# Antibody variants against a KOW domain-containing protein

Target sequence: MNNQSNPQLGQLVKIRKGRNADQAAVIVAIADSKFVYIADGDKRKFDQPKKKNILHLELQPMISSEVVNSLNESGRVTNGKLRYAVHSFQESTNIQAEEKGD

Starting Fv, numbered sequentially along each chain: VH: QVQLVQSGAEVKKPGASVKVSCKASGYISAGDQIHWVRQAPGQGLEWMGRISLHLDLTKYAPRLQDRVTMTRDTSTSTVYMELSSLRSEDTAVYYCARAEDDTKLYWGQGTTVTVSS VL: DVVMTQSPLSLPVTLGQPASISCKSSQSLVNSNGNTLLNWFQQRPGQSPRRLIYWASNRASGVPDRFSGSGSGTDFTLKISRVEAEDVGVYYCMQSRPAPYTFGQGTRLEIK

The predicted pose of the binder on its target:
């Protein structure tokens, strides 16, 4: 059963299934009620983001303020900021998993 | 070779709406944007807003946000700017400008909109 | 809104002489990437505007090297090292850091 919160600009996501499963990315645009564009600043750069069905994503509670601010300022965000957002999310997830898993 | 082609001149009465088109040609990337800028006769330039050609990212100037709508048709690479509840002070040349990235900017030829009774 | 103030508003220049246009912003134009989002535009009579300078000091493609931009923070200058007849027109600075993007009033350059 999907967590059905509305997707937001700058929101971290994980890809659910397939070759790219468990990879993290950032929502850089909302296409419609079913689809978003994601990028990670590495494999999926801002100028070539990937359109994904929201059902194929696990929406995360973390929202990158640097990505949101950049998109509001210019409608663009650097790949460095995207990589930083993904890396920060991965670090926070690892810490939380260690605290819960014994 | 023309990068942006705008629709032709319009004459409108106060209270009506106008819809100006801007067709982009050439390669389009996700970061490409169309900006709308207008210029009243003998006056300076006013930024009206921007819309992404590919992504659904739109920003309007707050002074106009209640009257302006920007839309796109990705199948024709065309952007539309619609301004409603027209007033005489909306008489202007309306330009679209294509921003391909932070460093490159191309302008349409302008569309004259005249609002008179 | 960020207020952009140009001076002078009218600039008669002798052909071949230098010209200088000042632009001041009411706020810093440095964005989160460290770039200064100040642009200079030229509008020749009867034509669409053309960008000359982006990021305060970078010449746009195809712009002659007699045009240069300088400044940081809130104080900016466009210089033409040697004015040519084709430089007649109106020059605008514009900030593109926060929306709404805003222009200066324009500087009309004429050959005297």
């Amino acid at each position: 059963m999907n967590n059905q919160s509305n997707p937001q600009l700058g929101q971290l996501v994980k890809i659910r299934k397939g070759r790219n499963a468990d990879q993290a990315a950032v929502i850089v645009a909302i296409a419609d009620s079913k689809f978003v564009y994601i990028a990670d600043g590495d494999k999926r750069k801002f100028d070539q983001p990937k359109k994904k069905n929201i059902l194929h994503l696990e929406l995360q509670p973390m929202i990158s303020s640097e990505v949101v601010n950049s998109l509001n300022e210019s409608g663009r965000v650097t790949n460095g900021k995207l990589r930083y957002a993904v890396h920060s999310f991965q670090e926070s997830t690892n810490i939380q998993a260690e605290e819960k898993g014994d | 070779q023309v990068q942006l082609v705008q629709s032709g001149a319009e004459v409108k009465k106060p209270g009506a709406s106008v819809k100006v088109s801007c067709k982009a040609s050439g390669y389009i990337s996700a970061g490409d944007q169309i900006h709308w800028v207008r210029q009243a006769p003998g006056q300076g330039l006013e930024w009206m807003g921007r819309i992404s050609l590919h992504l659904d990212l739109t920003k309007y100037a707050p002074r106009l946000q209640d009257r302006v709508t920007m839309t796109r048709d990705t199948s024709t690479s065309t952007v539309y700017m619609e301004l409603s509840s027209l007033r005489s002070e909306d008489t202007a040349v309306y330009y679209c400008a294509r921003a391909e990235d932070d460093t490159k900017l191309y302008w349409g030829q302008g569309t004259t909109v005249t609002v008179s009774s | 809104d960020v207020v952009m103030t140009q001076s002078p508003l009218s600039l008669p220049v002798t052909l071949g002489q230098p010209a200088s246009i000042s632009c001041k912003s009411s706020q810093s134009l440095v964005n989160s990437n460290g770039n200064t989002l100040l642009n200079w535009f030229q509008q020749r009579p009867g034509q669409s505007p053309r960008r000359l300078i982006y990021w305060a000091s970078n010449r746009a493609s195809g712009v002659p090297d007699r045009f240069s931009g300088s400044g940081s923070g809130t104080d900016f200058t466009l210089k033409i090292s040697r004015v040519e007849a084709e430089d007649v027109g109106v020059y605008y600075c514009m900030q593109s850091r926060p929306a709404p993007y805003t222009f200066g009033q324009g500087t009309r350059l004429e050959i005297k």

All structures and binding effects here were computed rather than measured.

## VH Arg50Leu

VH Arg50, in CDR-H2, hydrogen-bonded to the backbone of target Asn72 and rested against target Ser74. Replacing it with leucine appeared highly detrimental to predicted binding, and the starting design remained the incumbent.

No reliable bound structure emerged. Leucine's side chain cannot donate a hydrogen bond, so the mutation probably removed an anchor.

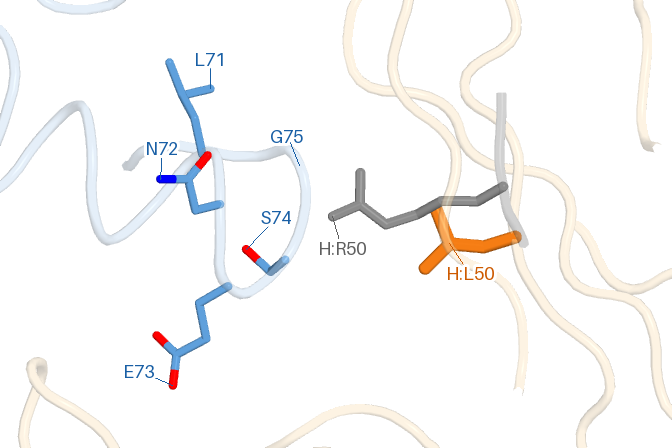
VH Arg50Leu beside target Asn72, Glu73 and Ser74, with the old side chain gray, the new one orange and target residues blue. In every panel, a dashed line is a polar contact in that particular model; the text follows the consensus of the predictions, so the two can differ.

## VH Arg50Lys

Lysine kept the positive charge of the arginine that met target Asn72 and Ser74. With it swapped in, the antibody ended up a much weaker predicted binder than the incumbent.

Again, the complex could not be modelled with confidence. Charge alone was apparently insufficient, and arginine's longer reach and flat array of hydrogen-bond donors may have been what suited this backbone.

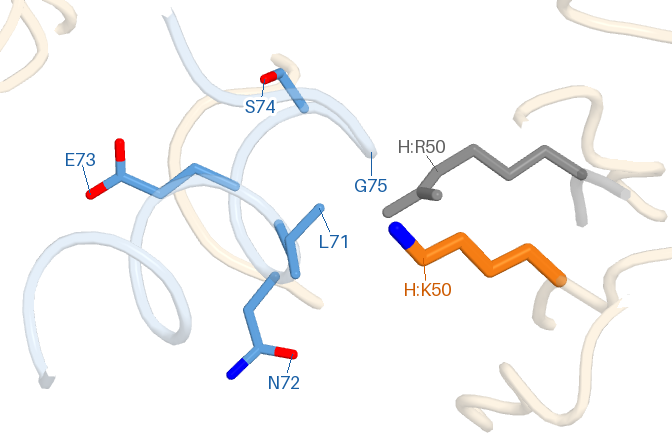
VH Arg50Lys beside target Asn72, Glu73 and Ser74.

## VH His54Ile

VH His54, also in CDR-H2, lay against target Tyr37. With isoleucine engineered in, the antibody was predicted to be a tighter partner, and this variant became the incumbent.

Isoleucine only grazed the tyrosine, so the contacts did not explain the gain. A nonpolar side chain may have been easier to withdraw from water than histidine.

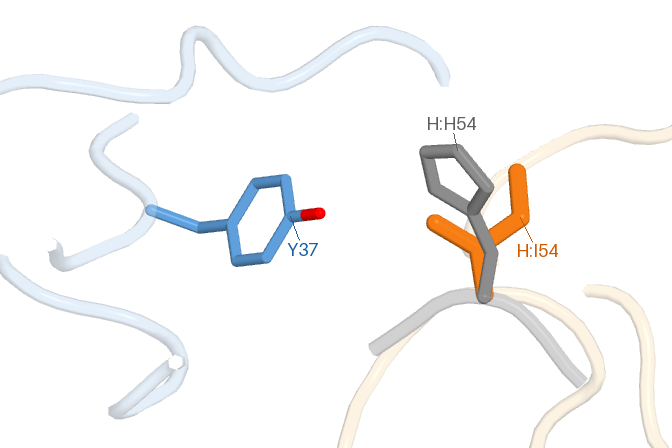
VH His54Ile beside target Tyr37.

## VH Asp102Glu

In CDR-H3, VH Asp102 formed a salt bridge with target Arg76. Grafting glutamate onto the incumbent here left its predicted grip about the same, and the mutation was not kept.

The longer side chain made only glancing contact with the arginine. Retaining a negative charge nearby may have been enough, even without a close salt bridge.

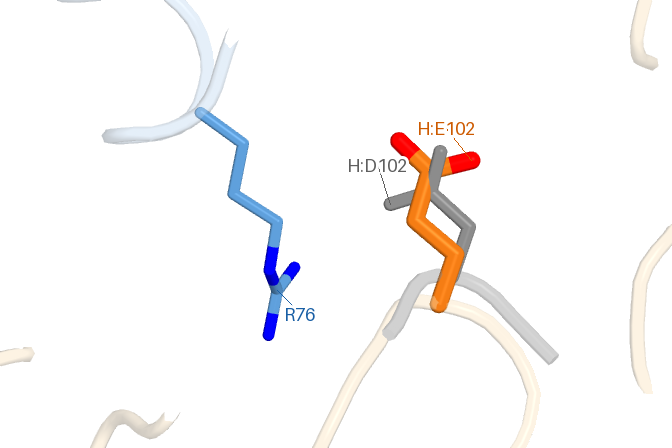
VH Asp102Glu beside target Arg76.

## VH Ala30Lys

VH Ala30, in CDR-H1, nestled against target Asp47 and Pro49, with a backbone-to-backbone hydrogen bond to the aspartate. Introducing lysine sharply lowered predicted binding relative to the incumbent.

Lysine touched target Tyr37 and Pro49 but lost the backbone bond. VH Gln33 and Ala99 also lost contacts with target Arg76, as did VH Leu57 with target Gly75. The long side chain probably unseated the loop and its neighbours.

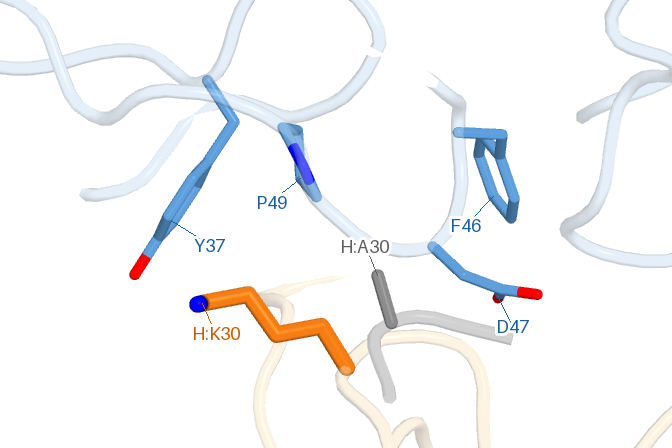
VH Ala30Lys among target Tyr37, Phe46, Asp47 and Pro49.

## VH Ile54Tyr

The incumbent's VH Ile54 just brushed target Tyr37. Tyrosine in its place was estimated to diminish binding greatly, so isoleucine stayed.

The new ring did lie against the target's tyrosine, leaving the loss unexplained by contacts. Together with histidine's result, it suggested that rings bearing polar groups suited this spot less well than aliphatic side chains.

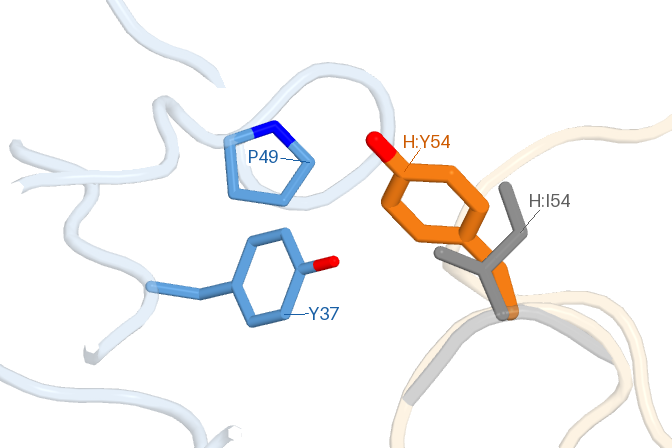
VH Ile54Tyr beside target Tyr37 and Pro49.

## VH Ala30Val

Valine added a branch where VH Ala30 touched target Pro49 and bonded to the backbone of target Asp47. Against the incumbent, it appeared severely detrimental to predicted binding.

The proline contact survived, but the backbone bond did not. Packing was also lost between VH Ser29 and target Asp47, VH Gln33 and target Arg76, and VH Leu57 and target Gly75. Even modest bulk seemed to keep the backbones apart.

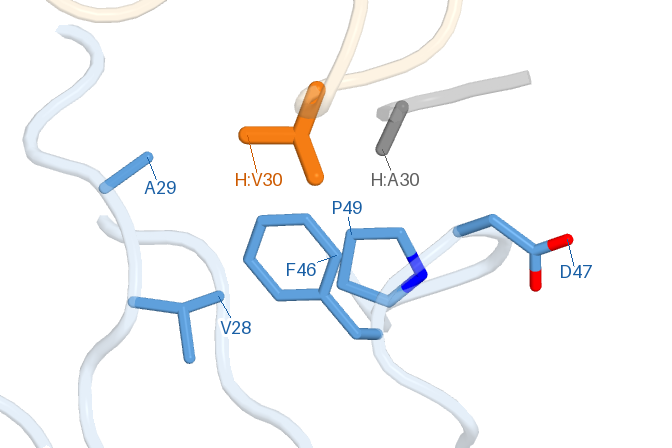
VH Ala30Val near target Phe46, Asp47 and Pro49.

## VL Arg97Asn

VL Arg97, in CDR-L3, made only marginal contact with target Glu73. Swapping in asparagine produced a stronger predicted binder, and the mutation joined VH His54Ile in the incumbent.

Asparagine settled against the glutamate, while VL Ser32 gained hydrogen bonds to target Ser70 and, through its own backbone, target Glu73. VH Arg50 lost a bond to that glutamate's backbone. The shorter residue may have let VL sit closer to the helix, outweighing the lost charge attraction.

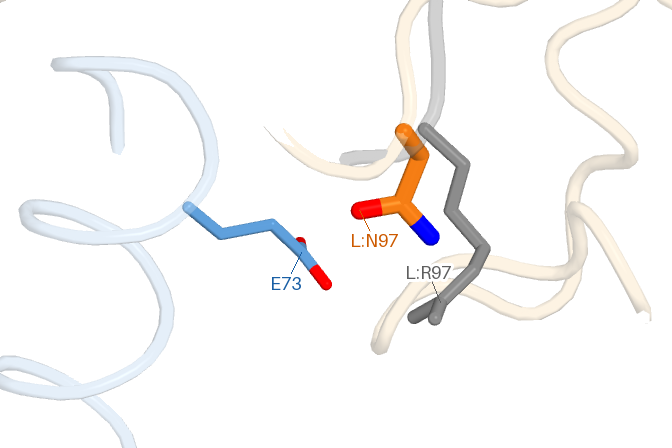
VL Arg97Asn beside target Glu73.

## VH Gln33Glu

VH Gln33, in CDR-H1, hydrogen-bonded to the backbone of target Ser74 and both bonded to and leaned on target Arg76. With glutamate there, the antibody was predicted to be a far looser partner than the incumbent.

There was no dependable structure to inspect. Glutamate might seem a natural match for arginine, but it lacks glutamine's amide donor, which the target backbone probably needed.

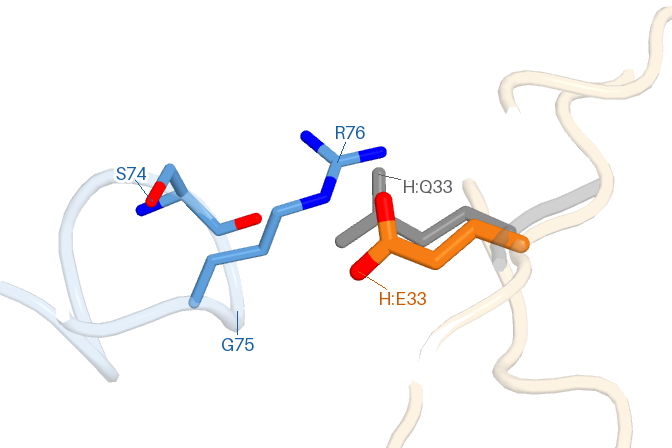
VH Gln33Glu laid onto the earlier design's pose, beside target Ser74, Gly75 and Arg76.

## VL Asn31Arg

VL Asn31, in CDR-L1, lightly touched target Glu73. Grafting arginine onto the incumbent here greatly loosened its predicted grip.

Arginine pressed against the glutamate, and VH Ala30 gained contact with target Phe46. However, VL Ser32 lost its hydrogen bonds to target Ser70 and Lys81, and VL Asn33 lost its bond to that lysine. Accommodating arginine probably disrupted this polar network.

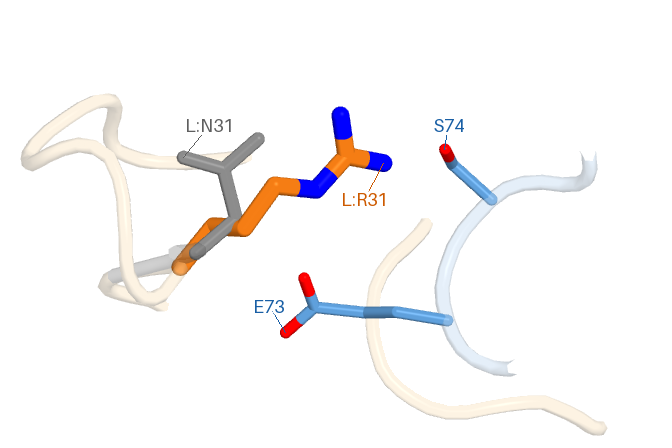
VL Asn31Arg beside target Glu73 and Ser74.

## VL Asn31Lys

Lysine offered another positive charge where VL Asn31 skimmed target Glu73. Introducing it lowered predicted binding far below the incumbent's.

Lysine scarcely reached the glutamate. VL Ser32 lost hydrogen bonds to target Ser70 and Glu73, and VH Arg50 lost its bond to the backbone of target Ser74. Both long, cationic replacements apparently disturbed more than they contributed.

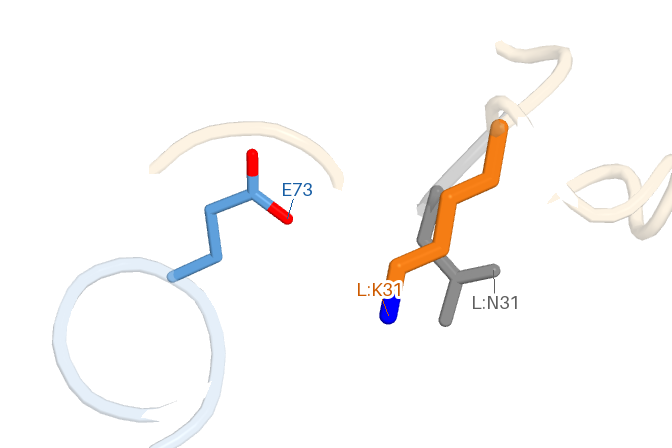
VL Asn31Lys beside target Glu73.

## VH Leu57Thr

VH Leu57, in CDR-H2, rested on target Gly75. Threonine was estimated to leave binding essentially unchanged, and the incumbent stood.

The smaller residue made no consistent contact with the target, suggesting that leucine's packing contributed little.

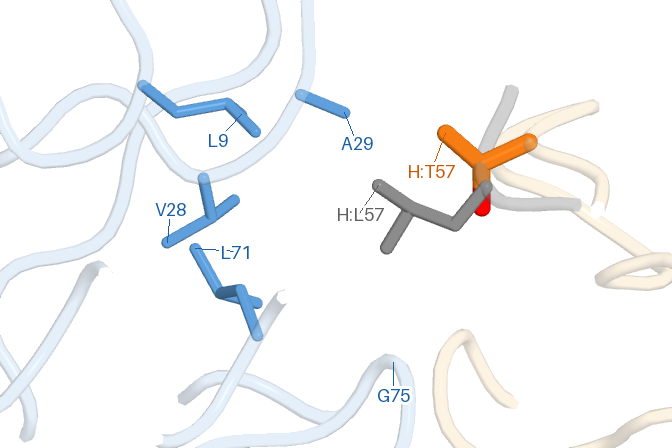
VH Leu57Thr near target Leu9, Ala29 and Gly75.

## VH Ile54Leu

Leucine shifted the branch point of VH Ile54, which grazed target Tyr37. The mutation appeared inconsequential for predicted binding and was not carried forward.

Leucine touched the tyrosine just as lightly. Aliphatic character and size seemed to matter more than exact shape.

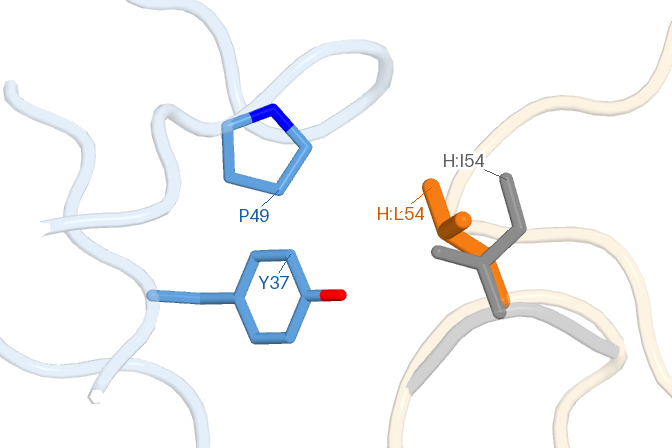
VH Ile54Leu beside target Tyr37 and Pro49.

## VH Asp102Asn

Asparagine kept the size of VH Asp102, the salt-bridge partner of target Arg76, while removing its charge. With this swap, the antibody ended up a far weaker predicted binder than the incumbent.

A hydrogen bond replaced the salt bridge. The backbone of VH Gly31 gained a bond to target Asp47, but bonds from VH Tyr27 to target Gln48 and VH Gln33 to target Arg76 disappeared. Since glutamate had been tolerated, negative charge was the likely requirement.

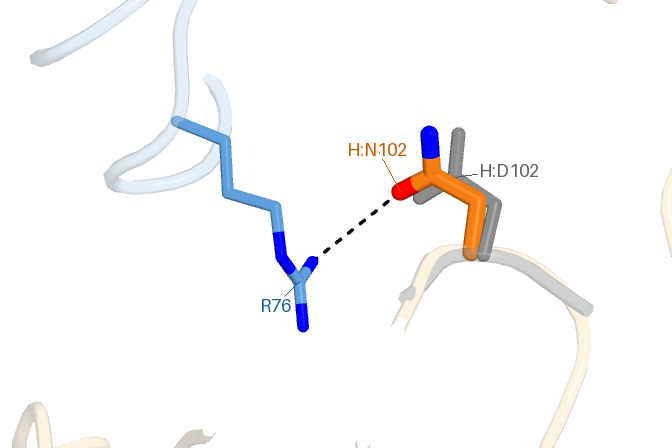
VH Asp102Asn beside target Arg76.

## VH Gly31Ala

VH Gly31, in CDR-H1, hydrogen-bonded to target Arg76 through its backbone. Engineering in alanine made the antibody a tighter predicted partner, and this variant became the incumbent.

Alanine kept the backbone bond and added contact with target Phe46, although VH Gln33 lost its hydrogen bond to target Arg76. The methyl group probably filled a small hydrophobic space and may also have stiffened the loop.

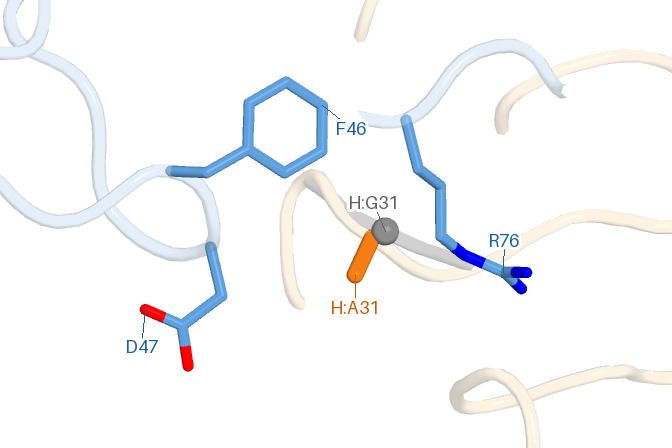
VH Gly31Ala among target Phe46, Asp47 and Arg76.

## VL Asn33Ile

VL Asn33, in CDR-L1, hydrogen-bonded to target Lys81. Grafting in isoleucine greatly loosened the incumbent's predicted grip, so asparagine stayed.

Isoleucine found no lasting contact with the target. Its hydrocarbon side chain cannot accept a hydrogen bond from lysine, which likely explained the loss.

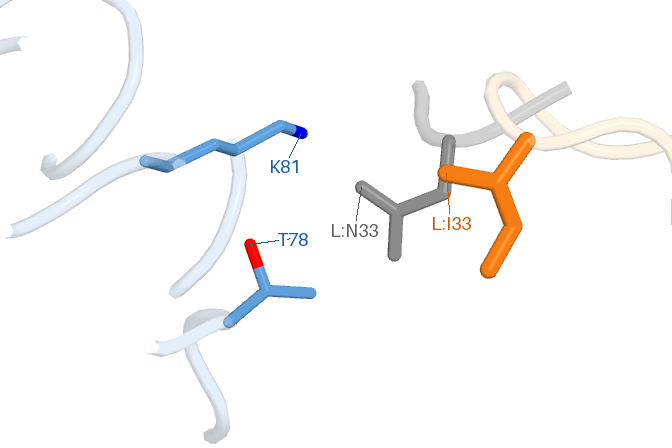
VL Asn33Ile near target Thr78 and Lys81.

## VH His54Ile, VH Gly31Ala and VL Arg97Asn together

The best design carried these three mutations. It was predicted to bind far better than the start, with a confidently modelled interface.

Final Fv: VH: QVQLVQSGAEVKKPGASVKVSCKASGYISAADQIHWVRQAPGQGLEWMGRISLILDLTKYAPRLQDRVTMTRDTSTSTVYMELSSLRSEDTAVYYCARAEDDTKLYWGQGTTVTVSS VL: DVVMTQSPLSLPVTLGQPASISCKSSQSLVNSNGNTLLNWFQQRPGQSPRRLIYWASNRASGVPDRFSGSGSGTDFTLKISRVEAEDVGVYYCMQSNPAPYTFGQGTRLEIK

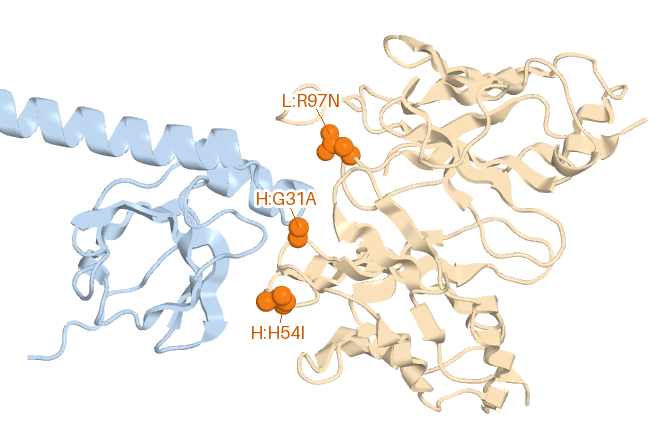
The final complex, with the target pale blue, the binder pale orange and the side chains of VH Ala31, VH Ile54 and VL Asn97 as orange spheres.

## What this target wants from a binder

The predictions favored precise polar partners for the target stretch from Asn72 to Arg76: arginine at VH 50 and glutamine at VH 33 to bond with its backbone, and an acidic residue at VH 102 facing its arginine. The backbones of VH Ala31 and Ala99 held that arginine too. Near target Glu73 and Lys81, short polar residues were preferred, with asparagine at VL 31, 33 and 97 accompanying the hydrogen bonds of VL Ser32.

Against the target loop from Phe46 to Pro49, the predictions favored alanine at VH 30 and 31. Beside target Tyr37, isoleucine or leucine suited VH 54. VH Leu55 also packed there but was never varied, while VH 57 tolerated a smaller residue.

The changes to avoid, by these predictions, were extra bulk at VH 30, polar rings at VH 54, long cationic residues at VL 31, a hydrophobic residue at VL 33 and loss of charge at VH 102. Even near matches, such as lysine at VH 50 or glutamate at VH 33, carried a large predicted cost.